# Nanobody edits against a Eubacterium carrier domain-containing protein

Target, a carrier domain-containing protein from Eubacterium: MNERITQCVLGAHNRILAEKHIEKESSIDMEIRPRNGITSESIVTLLLDIEDELDIDLDEYLPEIRKCRTIGQLIEIVEMACKK

Starting nanobody, numbered sequentially along the chain: QVQLVESGGGLVQAGGSLRLSCAASGYTISRGIIGWFRQAPGKEREGVAAMLDMLGETLYADSVKGRFTISRDKGKNTVYLQMDSLKPEDTATYYCAAIRFFSEPTGDTQWGQGTQVTVSS

This is the structural model for those sequences.
């Protein structure tokens, strides 16, 4: 489960990086910042991609997600959403 | 199947106003990104405004800030673009689409026929 969730989040981020032509690979330590392809618009796309793959709803976690600084922190929140 | 249909275009004099509609059929537009784009003859399609429903936020191109307003009618599954203080350079075919990114729509974006807006001087 944790490995599946981690690969889902990293994969969704890697897809955005590729779509934006940013030659970086996502990692747990990577910061959630525009230079890493994550903006106010692309964060929406990232979360929707995660929701679709895992068949979950992240709405009640949006306040926590807004506070995330790294991909690893986002993974932790997604893990909490999957346990419900 | 999601289909987005643009309407509300027309001929208007500079300084005038026009309201465009983007109607969805087949499901509710409540979570994704809906954007308005425009394309003038001989030019590339450009982003105009986007609604980030999940976050309750909106984005605008610099060229239209303060003049255009994007909004939605939750009851009718419709997104609007209110265009005020129109200028001749706003003349274009306007499109709405469900998109992944406002500044750089992906190649799988489904474009409709669009609605023509012509602003005379």
């Amino acid at each position: 489960m944790n490995e599946r969730i981690t690969q889902c989040v990293l994969g969704a981020h890697n897809r955005i990086l590729a779509e934006k032509h940013i030659e970086k690979e996502s990692s747990i330590d990577m910061e959630i910042r525009p230079r890493n392809g994550i903006t106010s618009e692309s964060i929406v796309t990232l979360l929707l991609d995660i929701e679709d793959e895992l068949d979950i709803d992240l709405d009640e976690y949006l306040p926590e997600i807004r506070k995330c600084r790294t991909i690893g922190q986002l993974i932790e929140i997604v893990e909490m959403a999957c346990k419900k | 199947q999601v289909q987005l249909v643009e309407s509300g275009g027309g001929l208007v004099q500079a300084g005038g106003s026009l309201r465009l509609s983007c109607a969805a059929s087949g499901y509710t537009i409540s979570r994704g990104i809906i954007g308005w784009f425009r394309q003038a003859p001989g030019k590339e399609r450009e982003g105009v405004a986007a609604m980030l429903d999940m976050l309750g936020e909106t984005l605008y191109a610099d060229s239209v800030k303060g003049r255009f307003t994007i909004s939605r009618d939750k009851g009718k599954n419709t997104v609007y673009l209110q265009m005020d203080s129109l200028k001749p350079e706003d003349t274009a075919t306007y499109y709405c689409a469900a998109i992944r990114f406002f500044s750089e729509p992906t190649g799988d974006t489904q474009w409709g026929q669009g609605t023509q807006v012509t602003v005379s001087s």

All structures and binding outcomes here are computed from models of the interface, and none is measured.

## CDR3 and its neighboring loops

Computationally, the binder carrying R31N+L59Q+F101W binds far less favorably than the starting design, which is the initial baseline. In that baseline, binder R31 in CDR1 forms salt bridges with target E51, D57 and D59, F101 in CDR3 packs against target I16, E19, K20 and S42, and L59 in CDR2 grazes target E41. The variant has no reliable pose. Lost charge at 31 or added bulk at 101 could be responsible.

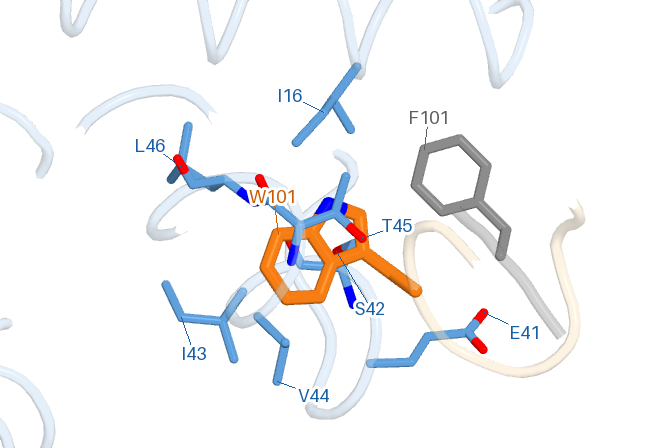
F101W overlaid on the baseline pose near target I16, E41 and S42, with the old side chain gray, the new one orange and target residues blue. Throughout, dashed lines are the polar contacts of just the one model drawn; the discussion ignores those that don't recur across predictions.

The L52F+F102W variant's predicted binding falls far below the baseline's. Binder L52 in CDR2 normally rests on target E41, to which F102 donates or accepts a backbone hydrogen bond. With both side chains enlarged, the model finds no dependable arrangement, perhaps because of crowding.

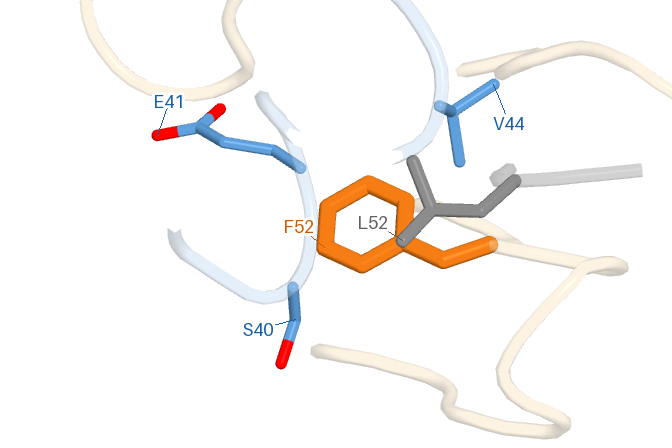
L52F beside target S40, E41 and V44.

E104H+T106I is predicted to destabilize the complex. Both CDR3 positions only brush target E19, before and after, and binder residue 104 loses a faint contact with target H21. These small differences do not explain the decline.

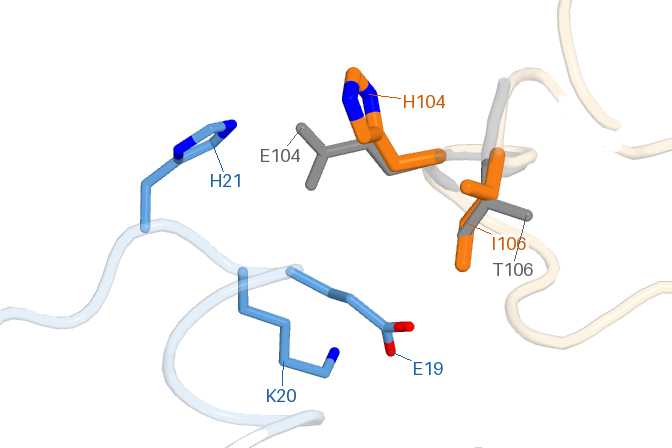
E104H+T106I near target E19, K20 and H21.

## Around target V44 and L48

For L52I+M54R+F101G, the prediction is a large setback, with no settled pose. Binder M54 in CDR2 lies on target V44, L47, L48 and L62 in the baseline. The edits put a charge there, reshape the contact with target E41 and remove the ring at binder position 101, so no single cause stands out.

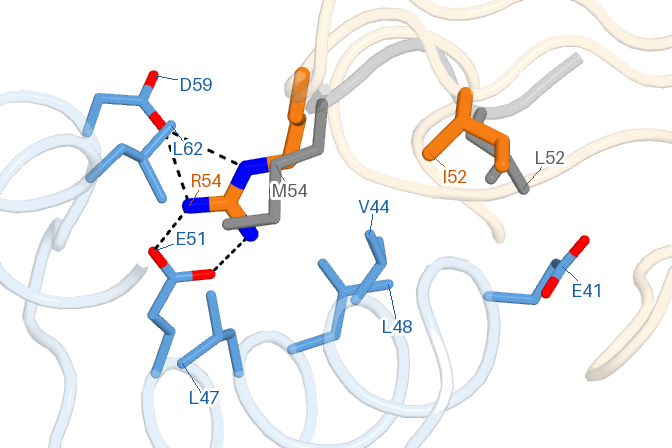
L52I+M54R near target E41, V44, L47, L48 and E51.

In the model, the binder carrying T28R+I29V binds much less favorably than the baseline and cannot be placed with confidence. Neither original CDR1 residue touches the target consistently, so contacts offer no explanation. An effect on loop shape is possible.

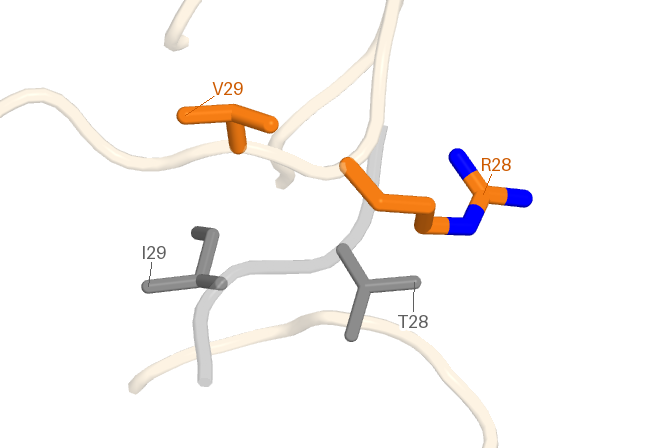
T28R+I29V overlaid on the baseline pose, with no target residue close enough to draw.

The G32P+I33V variant greatly underperforms the baseline in predicted binding, and its pose is uncertain. In the baseline's CDR1, G32 skims target L48 and I33 packs against target E41 and V44. Proline may restrict a backbone that needs glycine's freedom, and the shorter valine may fill the interface less well.

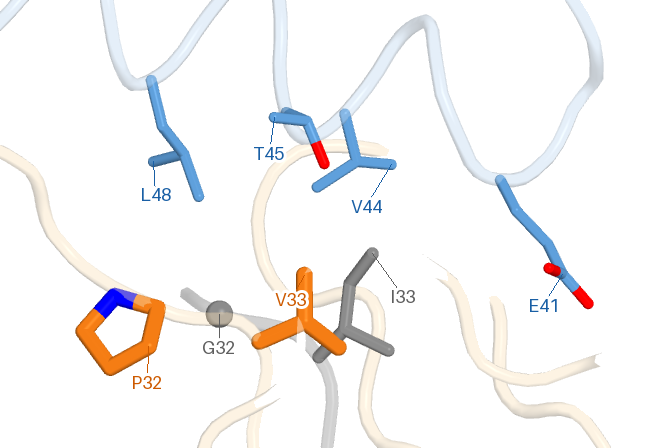
G32P+I33V near target E41, V44, T45 and L48.

L59S+E104R strongly destabilizes the modelled complex, leaving no credible pose. Binder L59 only grazes target E41, and binder E104 only grazes target E19 and H21. Such marginal contacts do not account for a loss this large.

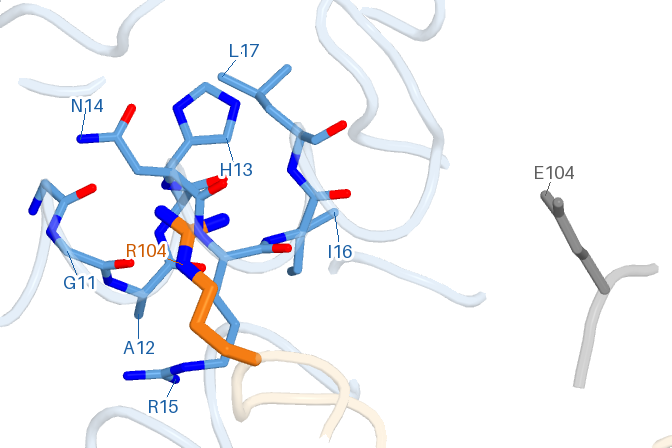
E104R overlaid on the baseline pose near target N14, R15 and I16.

For M54R+E104N, the prediction is an improvement, and this design becomes the baseline. Binder residue 54 trades methionine's nonpolar packing for salt bridges with target E51 and D59, while N104 makes no lasting contact. Arginine plausibly suits the site because it is long enough to reach the acids beside the hydrophobic patch, although the two edits are not tested separately. The earlier loss with M54R may therefore reflect its companions, L52I and F101G.

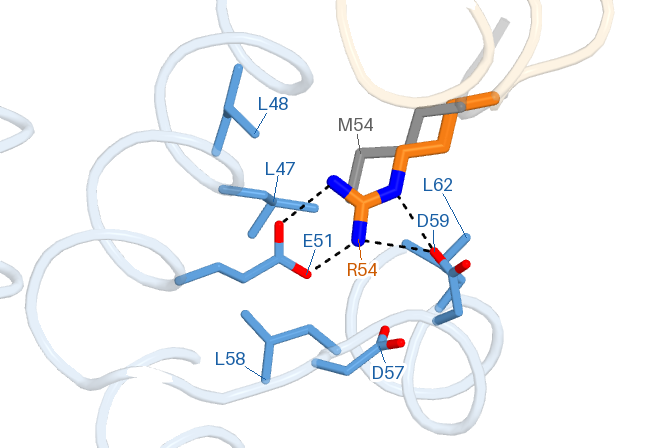
M54R near target L47, L48, E51, D59 and L62.

## Around target E41 and E19

Computationally, the binder carrying R31K+L52I binds comparably to the baseline, and the edits are not kept. Binder K31 retains the salt bridges to target E51 and D57 but not D59. At binder position 52, contact shifts from target S40 and E41 to E41 and V44. Preserving charge and hydrophobic character appears sufficient here.

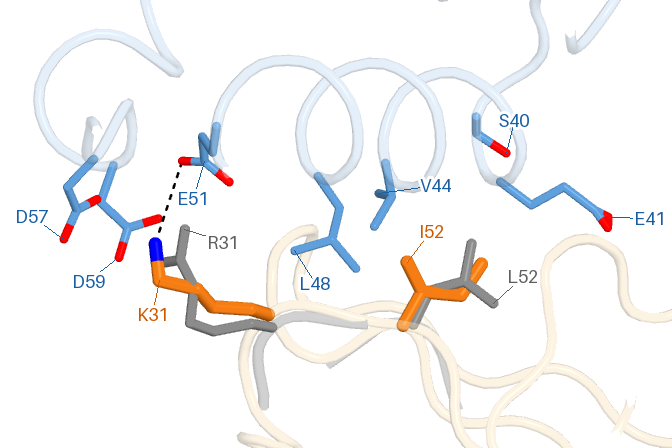
R31K+L52I near target E41, V44, E51, D57 and D59.

The R31K+F101Y variant's predicted binding falls well short of the baseline's. Binder K31 keeps all of arginine's acidic partners. Y101 gains a hydrogen bond to target E19 and packs on E41 in place of I16, while binder L52 reaches target V44. However, binder R100 stops packing against target R15 and E19, and binder T106 against E19, suggesting that CDR3 sits less well.

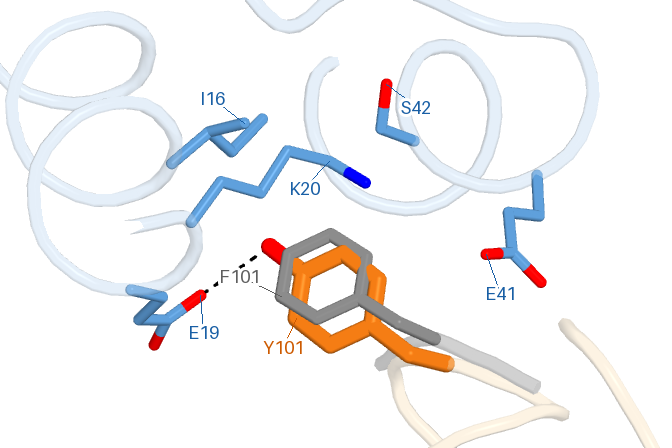
F101Y among target I16, E19, K20, E41 and S42.

L52K+F102L is predicted to destabilize the complex severely, and no trustworthy pose emerges. Binder L52 packs against target S40 and E41, so lysine might be expected to pair with the acid. The cost of burying a charge, or of losing the ring at binder position 102, may outweigh any attraction.

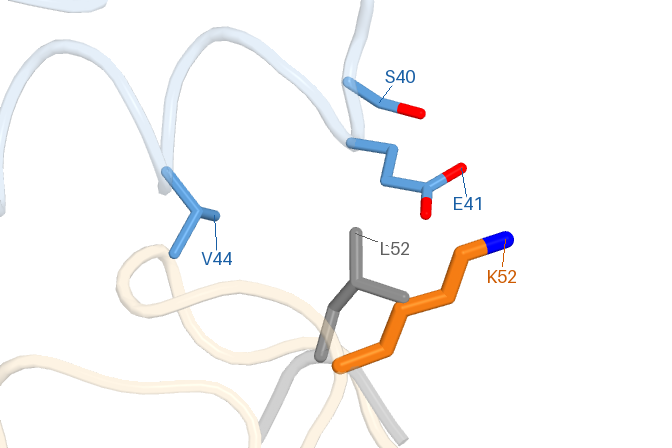
L52K beside target S40, E41 and V44.

For R100K+F101T, the computed result is a major setback, with the pose unresolved. Binder R100 forms salt bridges with target E19 and D49 and a backbone hydrogen bond with T45, and packs on target R15 despite their like charges. Lysine may fail to reproduce the reach of arginine's broad, flat tip, and threonine offers much less surface than the ring at 101.

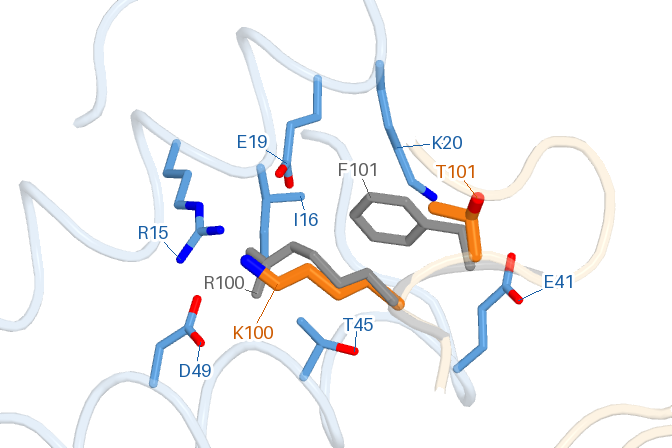
R100K+F101T overlaid on the baseline pose near target R15, E19, K20, T45 and D49.

In the model, the binder carrying L52I+F101Y binds far less favorably than the baseline. Binder I52 again moves from target S40 toward V44, and Y101 again hydrogen-bonds to target E19 while leaving I16. Target R15 loses both its packing with binder R100 and its salt bridge with binder D108. Because R31K+L52I is neutral, tyrosine is the likely cause of both F101Y losses on this baseline.

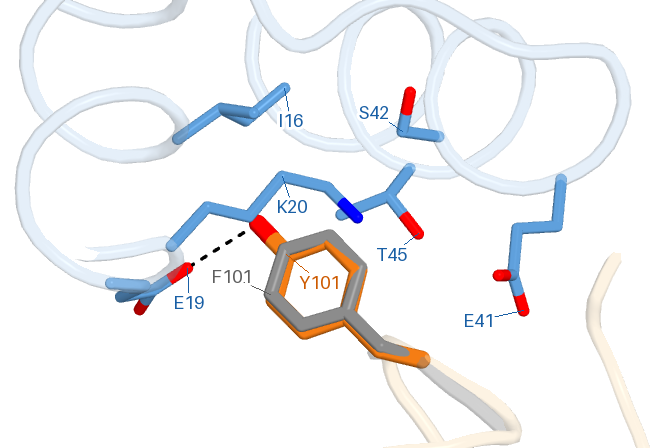
F101Y near target I16, E19, K20, S42 and T45.

## The charged contacts

The G32D+R54Q variant badly underperforms the baseline in predicted binding and has no well-defined pose. Glutamine cannot form binder R54's salt bridges with target E51 and D59. Aspartate adds bulk and negative charge where binder G32 lightly touches target V44 and L48. Either mismatch could be responsible.

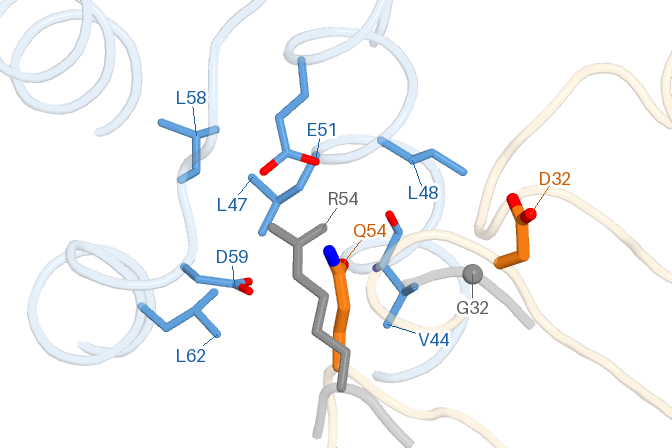
G32D+R54Q overlaid on the baseline pose near target V44, L48, E51 and D59.

R100M+D108N is computed to destabilize the complex sharply, again without a reliable pose. The edits neutralize binder R100, which pairs with target E19 and D49, and binder D108, which pairs with target R15. The result suggests that CDR3 depends on this charge network.

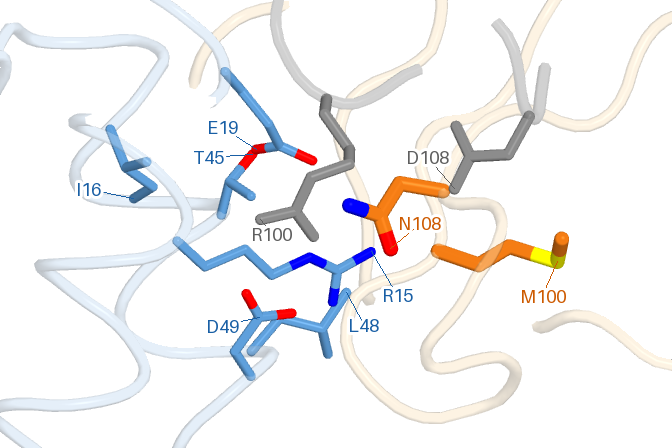
R100M+D108N overlaid on the baseline pose near target R15, E19, T45 and D49.

## Packing and charge across the CDRs

For L55I+F102W, the prediction is a neutral change, and the baseline stands. Binder I55 packs on target S40 and V44 as leucine does, and W102 keeps the backbone hydrogen bond to target E41. Only binder T106's packing on target E19 is lost. This tolerance of tryptophan points to L52F as the likelier problem in L52F+F102W.

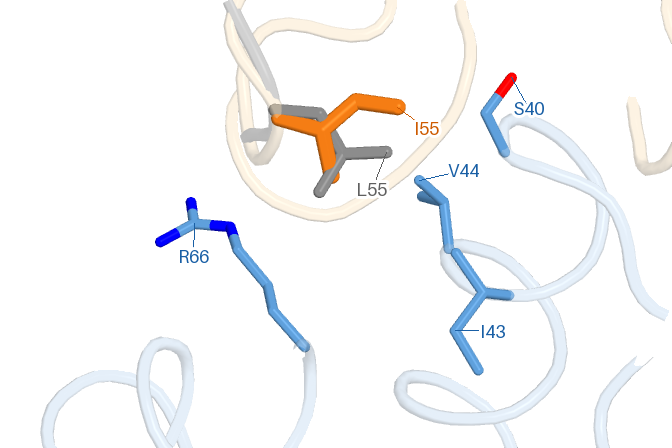
L55I near target S40, I43, V44 and R66.

Computationally, the binder carrying I99V+F101Y binds more favorably than the baseline and replaces it. Binder V99, like isoleucine, barely reaches target T45. Y101 now hydrogen-bonds to target E19 while keeping all of phenylalanine's packing, including I16. Binder R31 and L52 gain packing on target L48 and V44, respectively, and binder S103 adds a backbone hydrogen bond to target E41. The smaller valine may let CDR3 accommodate tyrosine, though I99V is not tested alone.

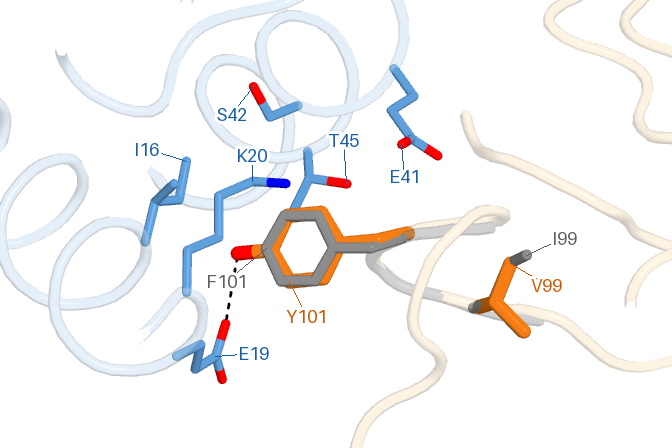
I99V+F101Y near target I16, E19, K20, S42 and T45.

The T28R+R31K+L52I variant outperforms the baseline in predicted binding and is carried forward. Binder R28 forms a salt bridge with target D57, where threonine has no steady contact. K31 keeps the bridges to target E51, D57 and D59 but leaves L48, and I52 keeps target E41 and V44 but leaves S40. Binder I33 loses target V44, and S103 loses its hydrogen bond. Since R31K+L52I is neutral on the previous baseline, R28 is the likeliest source of the gain, which casts suspicion on I29V in T28R+I29V.

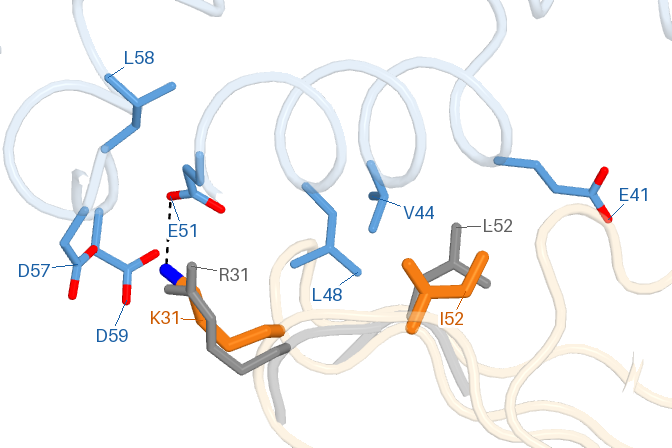
R31K+L52I near target E41, V44, E51, D57 and D59.

K31H+F102K is predicted to destabilize the complex greatly, with no convincing pose. Histidine is shorter than lysine and mostly uncharged, so it probably cannot sustain the bridges to target E51, D57 and D59. Lysine also replaces the ring at binder position 102, whose backbone bonds to target E41.

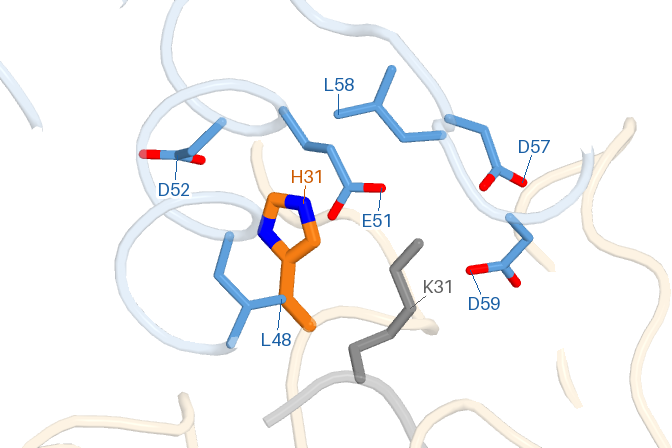
K31H near target L48, E51, D57 and D59.

## The whole interface

The best design carries T28R+R31K+L52I+M54R+I99V+F101Y+E104N. It has a confidently modelled interface and is predicted to bind far better than the start.

Final nanobody: QVQLVESGGGLVQAGGSLRLSCAASGYRISKGIIGWFRQAPGKEREGVAAMIDRLGETLYADSVKGRFTISRDKGKNTVYLQMDSLKPEDTATYYCAAVRYFSNPTGDTQWGQGTQVTVSS

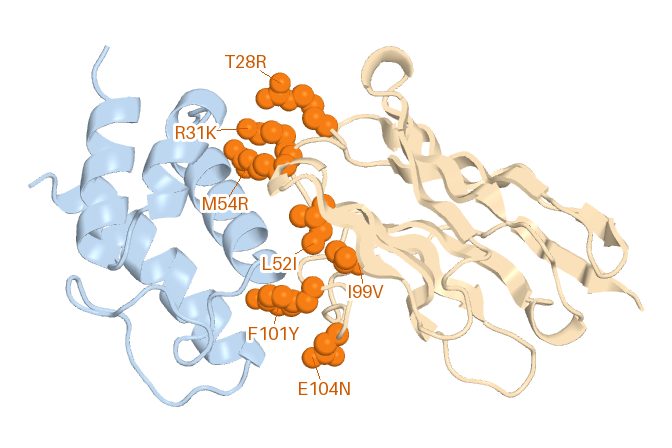
The final complex, with the target pale blue, the binder pale orange and side chains that differ from the start as orange spheres.

The predictions favor long, positively charged side chains at binder positions 28, 31 and 54, facing target E51, D57 and D59, with either arginine or lysine serving at 31. Over target S40, E41 and V44, they favor leucine or isoleucine at binder positions 52 and 55, alongside I33. In CDR3, they favor R100 against target E19 and D49, D108 against target R15, and aromatic residues at 101 and 102. Position 101 takes phenylalanine, or tyrosine when paired with V99, while 102 takes phenylalanine or tryptophan and bonds to target E41 through its backbone.

Designs that neutralize these salt bridges, replace G32 or R100, put a ring or charge at 52, or remove either aromatic ring are all predicted to bind much worse. Because each carries several edits, these are cautions rather than isolated effects.